# Supplementary Note: Sequential Edits to an Antibody Fv Against an Ig-like Domain-Containing Protein from *Paenibacillus*

Target, Ig-like domain-containing protein: MTSCNIQRNPPKPMIQAGDKRISFLQSTYCWNECADYMAPPDMLKHQQLEPAIVSPEAEISIEFTQVPSEGSIGVVNWTDDLQSENVPLDYNTMTAPGIAGIYIYSVYASWDKGSASYVFTIRVE

Starting binder, an antibody Fv with heavy chain (HC) and light chain (LC): VH: QVQLQQPGAELVKPGASVKLSCKASGYFPPPFKSNWVKQRPGQGLEWIGNINVGAGQPHYNEKFKNKATLTVDTSSSTAYMQLSSLTSDDSAVYYCANSFYVKFYWGQGTLVTVSA VL: DIVMTQAAPSVPVTPGESVSISCRSSKSESLLEGDELLYWFLQRPGQSPQLLIYREDERLSGVPDRFSGSGSGTAFTLRISRVEAEDVGVYYCLQRDNNFNTFGAGTKLELK

Folding the sequences together gives this model.
Amino acid sequence: MTSCNIQRNPPKPMIQAGDKRISFLQSTYCWNECADYMAPPDMLKHQQLEPAIVSPEAEISIEFTQVPSEGSIGVVNWTDDLQSENVPLDYNTMTAPGIAGIYIYSVYASWDKGSASYVFTIRVE
Amino acid sequence: QVQLQQPGAELVKPGASVKLSCKASGYFPPPFKSNWVKQRPGQGLEWIGNINVGAGQPHYNEKFKNKATLTVDTSSSTAYMQLSSLTSDDSAVYYCANSFYVKFYWGQGTLVTVSA
Amino acid sequence: DIVMTQAAPSVPVTPGESVSISCRSSKSESLLEGDELLYWFLQRPGQSPQLLIYREDERLSGVPDRFSGSGSGTAFTLRISRVEAEDVGVYYCLQRDNNFNTFGAGTKLELK
Repeated sequence: MTSCNIQRNPPKPMIQAGDKRISFLQSTYCWNECADYMAPPDMLKHQQLEPAIVSPEAEISIEFTQVPSEGSIGVVNWTDDLQSENVPLDYNTMTAPGIAGIYIYSVYASWDKGSASYVFTIRVE
Repeated sequence: QVQLQQPGAELVKPGASVKLSCKASGYFPPPFKSNWVKQRPGQGLEWIGNINVGAGQPHYNEKFKNKATLTVDTSSSTAYMQLSSLTSDDSAVYYCANSFYVKFYWGQGTLVTVSA
Repeated sequence: DIVMTQAAPSVPVTPGESVSISCRSSKSESLLEGDELLYWFLQRPGQSPQLLIYREDERLSGVPDRFSGSGSGTAFTLRISRVEAEDVGVYYCLQRDNNFNTFGAGTKLELK
């Protein structure tokens, strides 16, 4: 007998730079069941996601369709499948890098029912 | 990168309990799972269970559900495993192994010796 | 539920030779929305295990390309070409099934 599958999908993010909505991919989550994904750089070798073009130091806001637990929103910048760094947030807002280039991020949060993460990418120019 | 730090050794008496720690360097985000693995001298690896940092729900190998209790403390970035009612069969190296996405990161292990 | 069988408890090898290490699962399983979760670990003498291969055939960054994984369904193979002294140790497969993990018993690689 399988477990009850009420609410299979974790809350999704709304990621924006000004008026521009930034696309994302589903990544590792635990929501009734757990699903693990490749590290974001490896994942993007197998799935297409167009980088969103942003200005240097643009502000990027992150909200979820369901409000996560206080303080649980985090962002990680990935330089390769082993190296990552936390991105400082002002509440739910990050600042894009000042140096031109393509940047890969995972964003994550937790709720009473579980946790989720997502991948997005930007091009600073 | 994430590094996991475990105490090197614990010497305990039969019948007692011990609480093993696994401290993550850097950050301890909700997608992490802390896995615990037993290895007796000269033996293979045995998976004990895991706990998801964000959800806080543990899952146990049936063999260990009455022996081990898994918890996490996000404020200190530390996972714990408590082993109860220790016997000589519990003498082993205990590894924590945190998974982040599909990758595993291993601690150095804690040698638990149960001796009267 | 899942039993992982590594039929050979040890494999002797001459440096420079190639070897294959086998792992068989009692059950084939994958997450509906996730990656395939078959792993290979190496534990060198006196060390903690280290990840070599994940998702049955993906090599971790920094692992030499003489290591490769293959297989599908219930039968999986780790191949080591041109074995070196540093490859000595015990190789474990692990299959992840939802929230549970199962190790094989291990295969020890010994130089002769």

Structures and binding effects alike were computed with a model, not measured. Residues are numbered sequentially along each chain. Each mutant was compared with the current lead and replaced it only if it came out ahead.

## HC p.Lys103Leu

The edit HC p.Lys103Leu was computed to be unfavorable, and the lead was kept. Lys103 lies in CDR-H3, where its positive charge formed salt bridges with target Asp42 and Asp81. The model could not place Leu103 reliably. Leucine carries no charge, so the likely cost was the loss of both ionic partners.

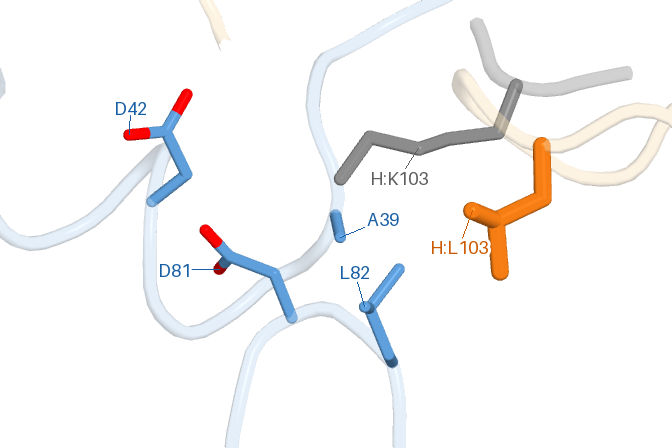
Close-up of HC p.Lys103Leu, with the old side chain in gray, the new one in orange, and target residues Ala39, Asp42, Asp81 and Leu82 in blue. These views use one predicted model apiece and draw its polar contacts as dashes; the text goes by what most predictions agree on, which may be fewer bonds.

## HC p.Asn52Ser, HC p.Tyr101Trp and LC p.Asp35Met

This triple mutant, HC p.Asn52Ser, HC p.Tyr101Trp and LC p.Asp35Met, underperformed the current lead in silico and was not adopted. In CDR-H2, Asn52 had rested against target Cys30. In CDR-H3, Tyr101 had packed against Thr28, Tyr37, Met38, Ala39, Pro40 and Trp78 of the target and hydrogen-bonded to Ser106. In CDR-L1, Asp35 had shared a backbone-to-backbone hydrogen bond with target Asp36. None of the three replacements was positioned with confidence. Tryptophan may have been too large for the space tyrosine occupied, but the edits were not separated, so the blame cannot be assigned.

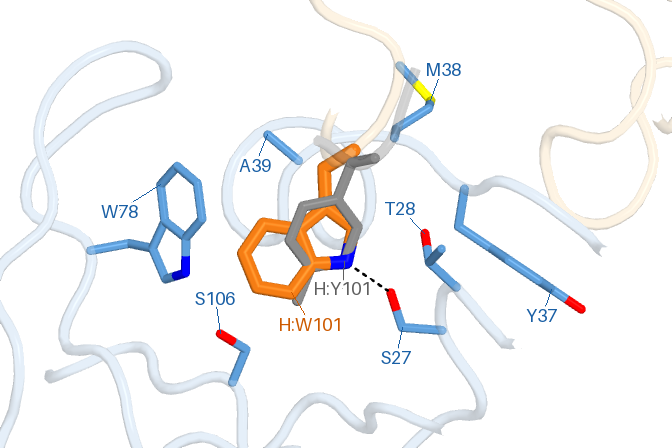
Close-up of HC p.Tyr101Trp, with target residues Ser27, Thr28, Tyr37, Met38, Ala39, Trp78 and Ser106.

## HC p.Pro31Arg

For HC p.Pro31Arg, the modelled interface deteriorated, leaving the lead unchanged. Pro31, in CDR-H1, had made an apolar contact with the ring of target Tyr108. No dependable position was found for Arg31. One plausible reason is that a large, charged side chain suits this contact poorly, since no acidic target residue was seen pairing with it.

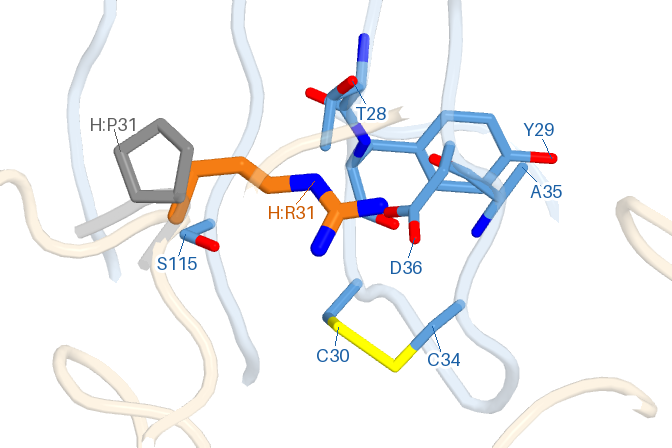
Close-up of HC p.Pro31Arg, the variant laid onto the earlier design's pose, with target residues Thr28, Tyr29, Cys30, Cys34, Ala35, Asp36 and Ser115.

## HC p.Pro30Ser, HC p.Ala55Ser and LC p.Asp35Ala

Together, HC p.Pro30Ser, HC p.Ala55Ser and LC p.Asp35Ala were computed to be essentially neutral, so the lead stayed as it was. Pro30 in CDR-H1 had packed against target Tyr108 and Ser110, Ala55 in CDR-H2 had only grazed Gly114, and LC Asp35 had bonded to Asp36 through its backbone. All three new residues were modelled without a confident position. The contacts therefore do not show whether each edit was harmless or whether opposing effects cancelled.

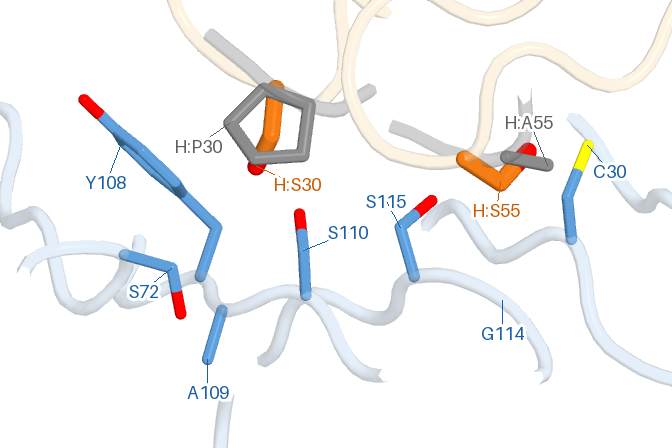
Close-up of HC p.Pro30Ser and HC p.Ala55Ser, with target residues Cys30, Ser72, Tyr108, Ala109, Ser110, Gly114 and Ser115.

## HC p.Gly54Ala and LC p.Ser61Ile

The pair HC p.Gly54Ala and LC p.Ser61Ile came out behind in the prediction, and neither edit was kept. Gly54 in CDR-H2 had made only marginal contact with target Ser110 and Ser115. LC Ser61 in CDR-L2 did more: it hydrogen-bonded to Asp81 and packed against Leu82. Neither new side chain was placed reliably. Isoleucine has no polar group with which to replace serine's hydrogen bond, which may have mattered, although the alanine could also have contributed.

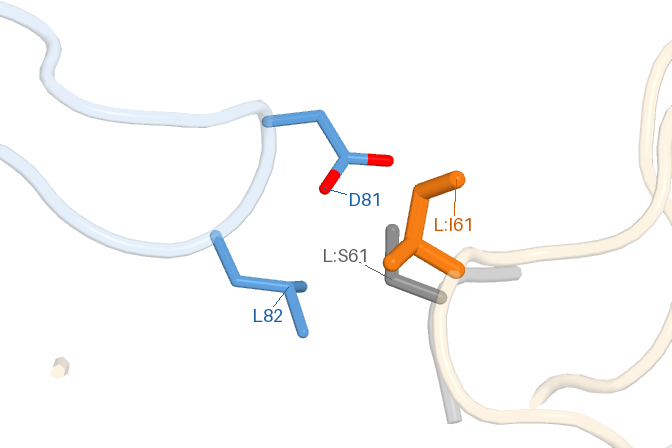
Close-up of LC p.Ser61Ile, the variant laid onto the earlier design's pose, with target residues Asp81 and Leu82.

## HC p.Ser99Lys and LC p.Gly34Tyr

The double mutant HC p.Ser99Lys and LC p.Gly34Tyr was expected to enhance affinity, and both edits were carried forward. Ser99 in CDR-H3 had no lasting target contact, whereas Lys99 packed against target Asp36 and formed a salt bridge with it. LC Gly34 in CDR-L1 had scarcely touched Asp36; Tyr34 packed against Ala35 and Tyr37. Elsewhere, LC Arg96 gained a hydrogen bond to the backbone of Cys34, while HC Tyr27 lost its contacts with Val76 and Ser84. The new opposite-charge pairing is a reasonable explanation, but the tyrosine's share is unknown.

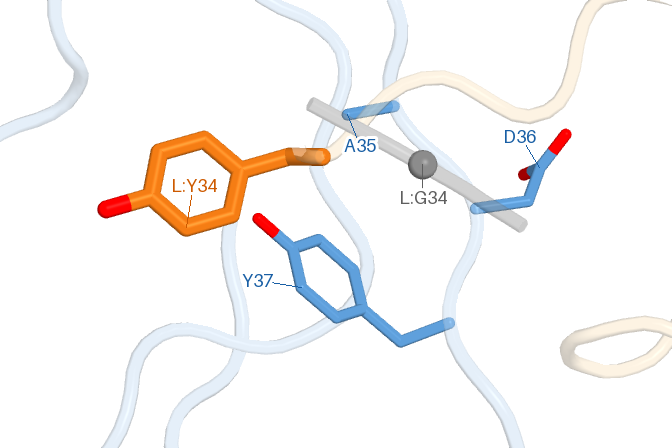
Close-up of LC p.Gly34Tyr, with target residues Ala35, Asp36 and Tyr37.

## HC p.Pro31Leu

HC p.Pro31Leu outperformed the current lead in silico by a wide margin and became part of it. In that lead, Pro31 had packed against target Thr28 and Ser117; Leu31 packed against Tyr108 and Ser117 instead. LC Tyr34 also gained contacts with His46 and Gln47, including a hydrogen bond to the backbone of His46. These came at a price, as HC Tyr101 left Ala39 and Pro40, and HC Val102 lost a backbone-to-backbone hydrogen bond with Tyr37. Leucine's larger apolar side chain probably suited the surface beside the Tyr108 ring.

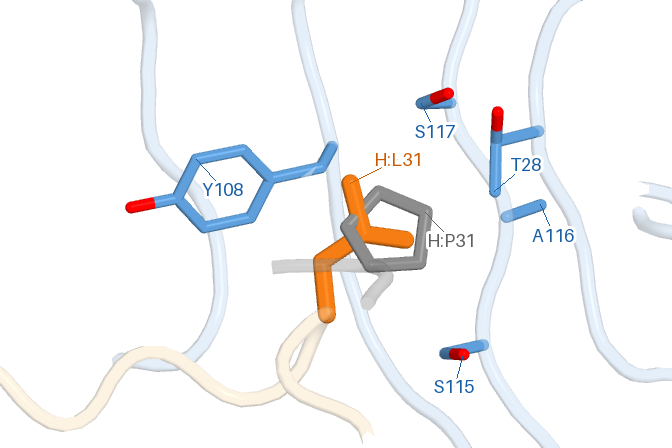
Close-up of HC p.Pro31Leu, with target residues Thr28, Tyr108, Ser115, Ala116 and Ser117.

## HC p.Phe100Met and LC p.Ser61Leu

With HC p.Phe100Met and LC p.Ser61Leu combined, the modelled interface deteriorated severely, and the lead was retained. Phe100 in CDR-H3 had packed against target Val76 and Tyr108, but Met100 kept only a faint contact with Trp78. LC Ser61 gave up a hydrogen bond to the backbone of Asp81, and Leu61 packed against Leu82 instead. HC Tyr27 and HC Asn52 also lost hydrogen bonds. Replacing an aromatic ring with a non-aromatic chain may have weakened the packing, but the two edits cannot be told apart here.

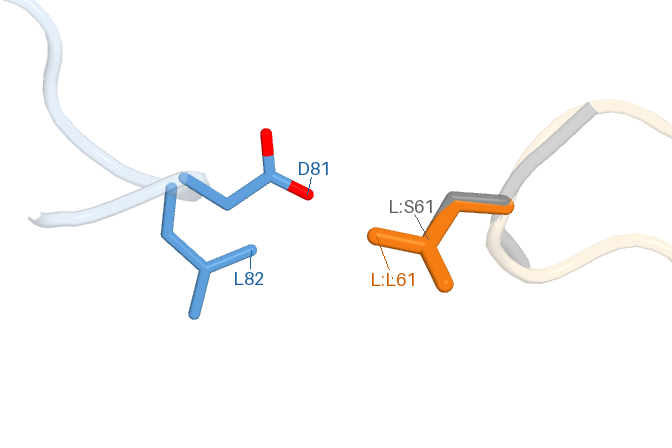
Close-up of LC p.Ser61Leu, the previous binder laid onto the new pose, with target residues Asp81 and Leu82.

## HC p.Leu31Arg

HC p.Leu31Arg was computed to be strongly unfavorable, so Leu31 remained. That leucine had packed against target Tyr108 and Ser117, and the arginine put in its place had no trustworthy position. The likely cause is the exchange of an apolar side chain for a charged one in a contact that offered no visible ionic partner.

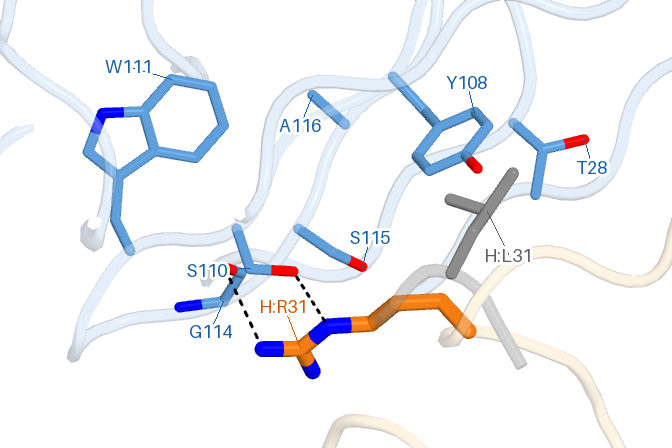
Close-up of HC p.Leu31Arg, with target residues Thr28, Tyr108, Ser110, Trp111, Gly114, Ser115 and Ala116.

## HC p.Leu31Ile, HC p.Tyr101Phe and LC p.Asp57Ser

The combination of HC p.Leu31Ile, HC p.Tyr101Phe and LC p.Asp57Ser came out ahead in the prediction, and all three edits entered the lead. Ile31 kept the contacts with target Tyr108 and Ser117 and added Ala116. Tyr101 had packed against Thr28, Trp78 and Ser117 and hydrogen-bonded to Ser106 and Ser117. Phe101 gave up those hydrogen bonds but packed against Thr28, Tyr37, Met38, Ala39, Pro40 and Trp78. LC residue 57, in CDR-L2, had no lasting contact before or after. HC Pro30 gained packing on Ala109 and a hydrogen bond from its backbone to Ser115, whereas LC Glu36 now sat near Asp42, a like charge. Broader apolar packing may have outweighed the lost polar contacts, though no single edit can be credited.

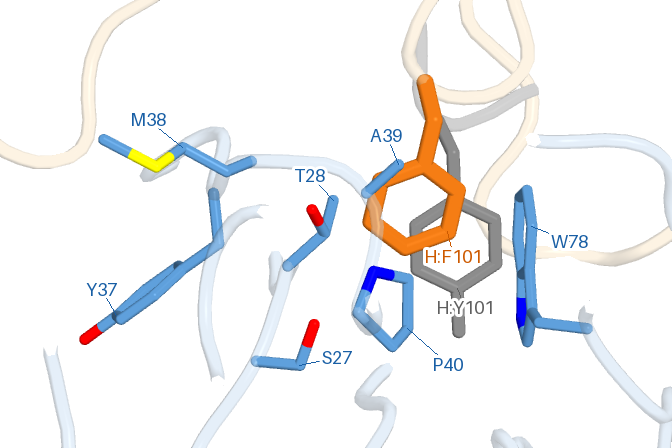
Close-up of HC p.Tyr101Phe, with target residues Ser27, Thr28, Tyr37, Met38, Ala39, Pro40 and Trp78.

## HC p.Pro58Thr and LC p.Leu37Val

HC p.Pro58Thr and LC p.Leu37Val left the predicted interface about as good as before, and neither was adopted. Residue 58 in CDR-H2 and LC residue 37 in CDR-L1 had no steady target contact in either version. That probably explains the small effect, even though LC Asn99 gained a hydrogen bond to the backbone of target Cys34.

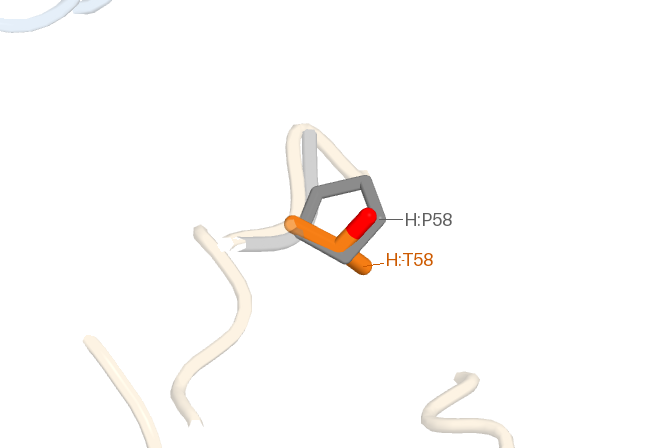
Close-up of HC p.Pro58Thr, where no target residue is close enough to be drawn.

## HC p.Val102Leu and HC p.Lys103Arg

The adjacent CDR-H3 edits HC p.Val102Leu and HC p.Lys103Arg were jointly expected to reduce affinity, and the lead was unchanged. Val102 had packed against target Leu82; Leu102 packed against Asp36, Tyr37 and Met38 and gained a backbone-to-backbone hydrogen bond with Tyr37. Lys103 had hydrogen-bonded to Ser84, while Arg103 formed salt bridges with Asp42 and Asp81. The whole pose shifted, and HC Pro30 lost its contact with Ala109 and its backbone hydrogen bond to Ser115. The local gains do not explain the poorer result.

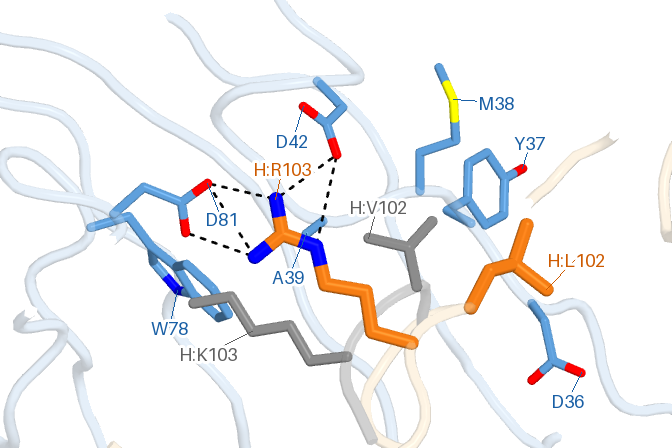
Close-up of HC p.Lys103Arg and HC p.Val102Leu, the previous binder laid onto the new pose, with target residues Asp36, Tyr37, Met38, Ala39, Asp42, Trp78 and Asp81.

## HC p.Asn52Gln, LC p.Glu56Ala and LC p.Asn98Glu

The triple mutant HC p.Asn52Gln, LC p.Glu56Ala and LC p.Asn98Glu underperformed by a large margin in silico and was set aside. Gln52 preserved the old residue's packing on target Cys30 and its hydrogen bond to Ser115. LC residues 56 and 98 had no lasting contact in either version. HC Pro30 again lost its links to Ala109 and Ser115, but other hydrogen bonds appeared, so the contacts do not account for so large a drop.

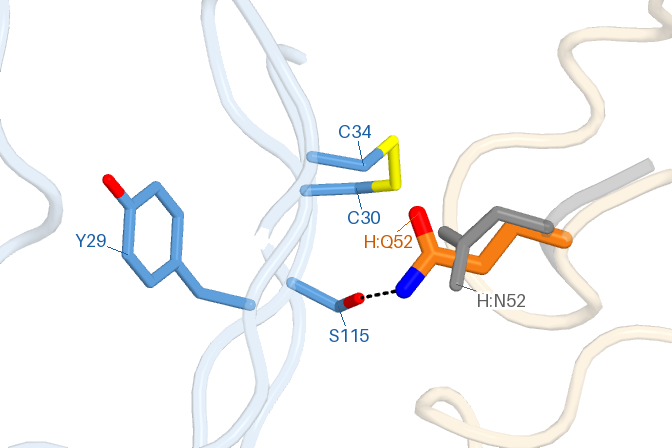
Close-up of HC p.Asn52Gln, with target residues Tyr29, Cys30, Cys34 and Ser115.

## HC p.Val102Leu

Tested alone, HC p.Val102Leu was computed to be highly unfavorable, and Val102 stayed in place. Leu102 exchanged packing on target Leu82 for packing on Asp36, Tyr37 and Met38, more partners than valine had. Its neighbor Phe101 lost contact with Tyr37. The extra bulk may have disturbed that neighbor, but the contacts offer only a partial explanation.

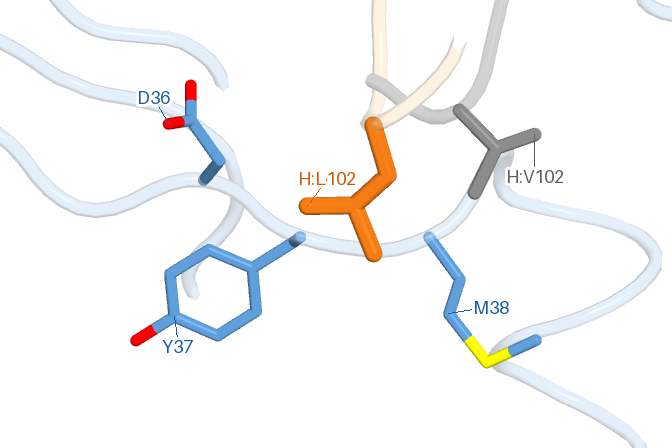
Close-up of HC p.Val102Leu, the previous binder laid onto the new pose, with target residues Asp36, Tyr37 and Met38.

## HC p.Ile31Leu, HC p.Phe32Ser and LC p.Glu58Asn

HC p.Ile31Leu, HC p.Phe32Ser and LC p.Glu58Asn together fell far behind the lead in the prediction, and none was kept. Leu31 still packed against target Tyr108 and Ser117, but swapped Ala116 for Thr28. HC Phe32 in CDR-H1 and LC Glu58 in CDR-L2 had no steady contact, nor did their replacements. HC Pro30 lost both Ala109 and its backbone bond to Ser115. Because three edits were combined, the change at position 31 cannot be held responsible on its own.

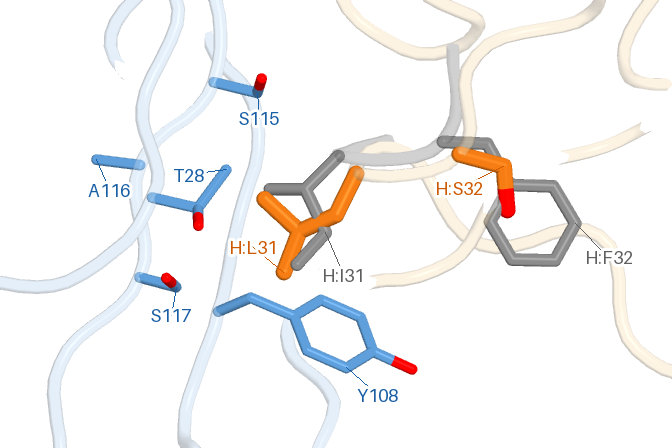
Close-up of HC p.Ile31Leu and HC p.Phe32Ser, with target residues Thr28, Tyr108, Ser115, Ala116 and Ser117.

## HC p.Pro29Met

HC p.Pro29Met was predicted to weaken the interface greatly, so the proline was retained. Met29, in CDR-H1, kept the contact with target Tyr108 and added one with Val76. However, HC Pro30 lost Ala109 and HC Ile31 lost Ala116. The larger side chain may have gained its own contact at the expense of its neighbors.

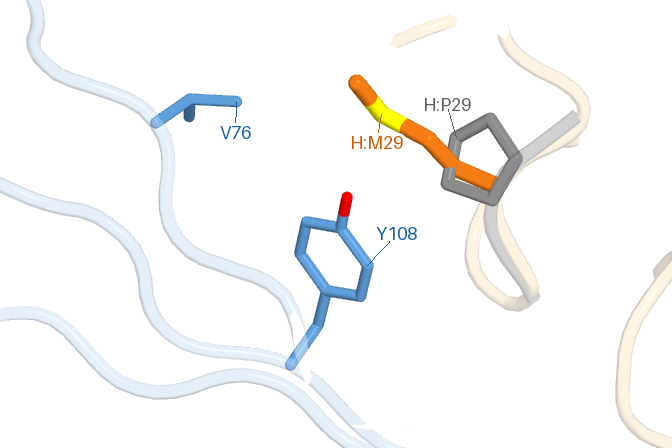
Close-up of HC p.Pro29Met, with target residues Val76 and Tyr108.

## HC p.Pro30Ile

HC p.Pro30Ile made the modelled interface much worse, and the edit was rejected. Pro30 had packed against target Tyr108, Ala109 and Ser110, with a hydrogen bond from its backbone to Ser115. Ile30 could not be placed with confidence. Its bulkier side chain may not have fitted this close contact.

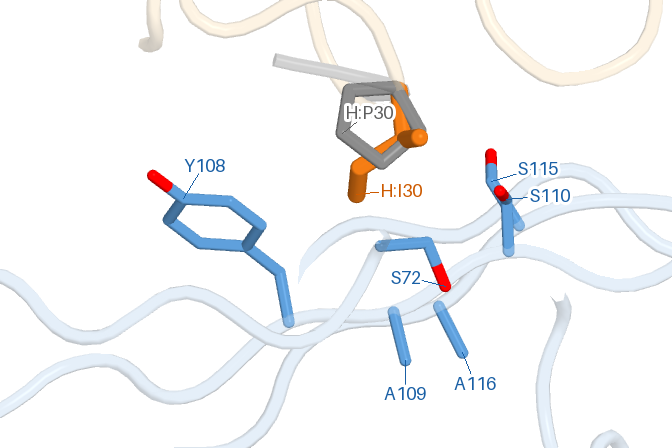
Close-up of HC p.Pro30Ile, with target residues Ser72, Tyr108, Ala109, Ser110, Ser115 and Ala116.

## The final lead

The best design overall was the mutant that introduced HC Ile31, HC Phe101 and LC Ser57, on top of HC Lys99 and LC Tyr34. It was computed to be far better than the starting design.

Final binder: VH: QVQLQQPGAELVKPGASVKLSCKASGYFPPIFKSNWVKQRPGQGLEWIGNINVGAGQPHYNEKFKNKATLTVDTSSSTAYMQLSSLTSDDSAVYYCANKFFVKFYWGQGTLVTVSA VL: DIVMTQAAPSVPVTPGESVSISCRSSKSESLLEYDELLYWFLQRPGQSPQLLIYRESERLSGVPDRFSGSGSGTAFTLRISRVEAEDVGVYYCLQRDNNFNTFGAGTKLELK

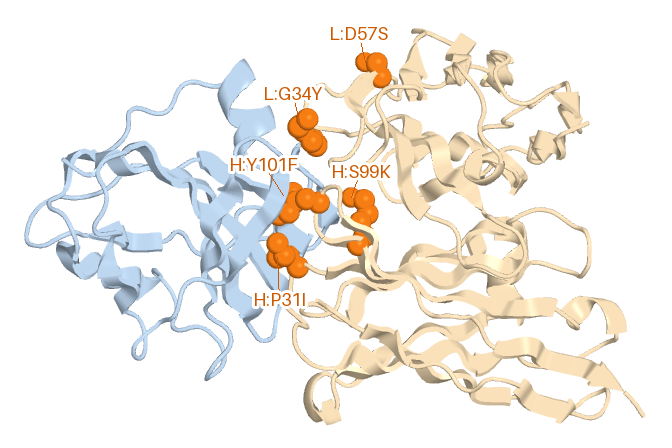
The whole final complex, with the target in pale blue, the binder in pale orange, and the side chains that differ from the start as orange spheres.

## What this target wants from a binder

The predictions favor an apolar CDR-H1 against target Tyr108 and the stretch from Ser115 to Ser117. At HC position 31, leucine clearly surpassed proline, and arginine failed in both contexts tested. Isoleucine appeared in the best design, but its advantage over leucine was never isolated. Prolines are favored at HC positions 29 and 30, where methionine and isoleucine, respectively, were strongly disfavored. Serine at position 30 was tolerated only as part of a neutral combination in the starting design.

In CDR-H3, an aromatic residue at HC position 101 appears to suit the pocket formed by Thr28, Tyr37, Met38, Ala39, Pro40 and Trp78. Phenylalanine belonged to a successful combination and tryptophan to an unsuccessful one. Phenylalanine at position 100 also looks worth keeping, though its replacement was tested only alongside another edit. Valine is the favored residue at position 102, where leucine did badly despite touching more of the target.

Positive charge is favored opposite the target's acidic residues. In the final model, HC Lys33, HC Lys99 and LC Arg96 all pair with Asp36. Lysine at HC position 103 is preferred to leucine; arginine there was tried only together with the unfavorable Val102Leu. LC Glu36, close to Asp42, is a possible weakness that no edit addressed.

Small polar residues merit caution before replacement. LC Ser61 and HC Asn52 were each changed only within losing combinations, so keeping them is prudent rather than proven. What to avoid is clearer: charge at HC position 31, added bulk in the tight CDR-H1 and CDR-H3 contacts, and the assumption that more contacts mean a better predicted interface.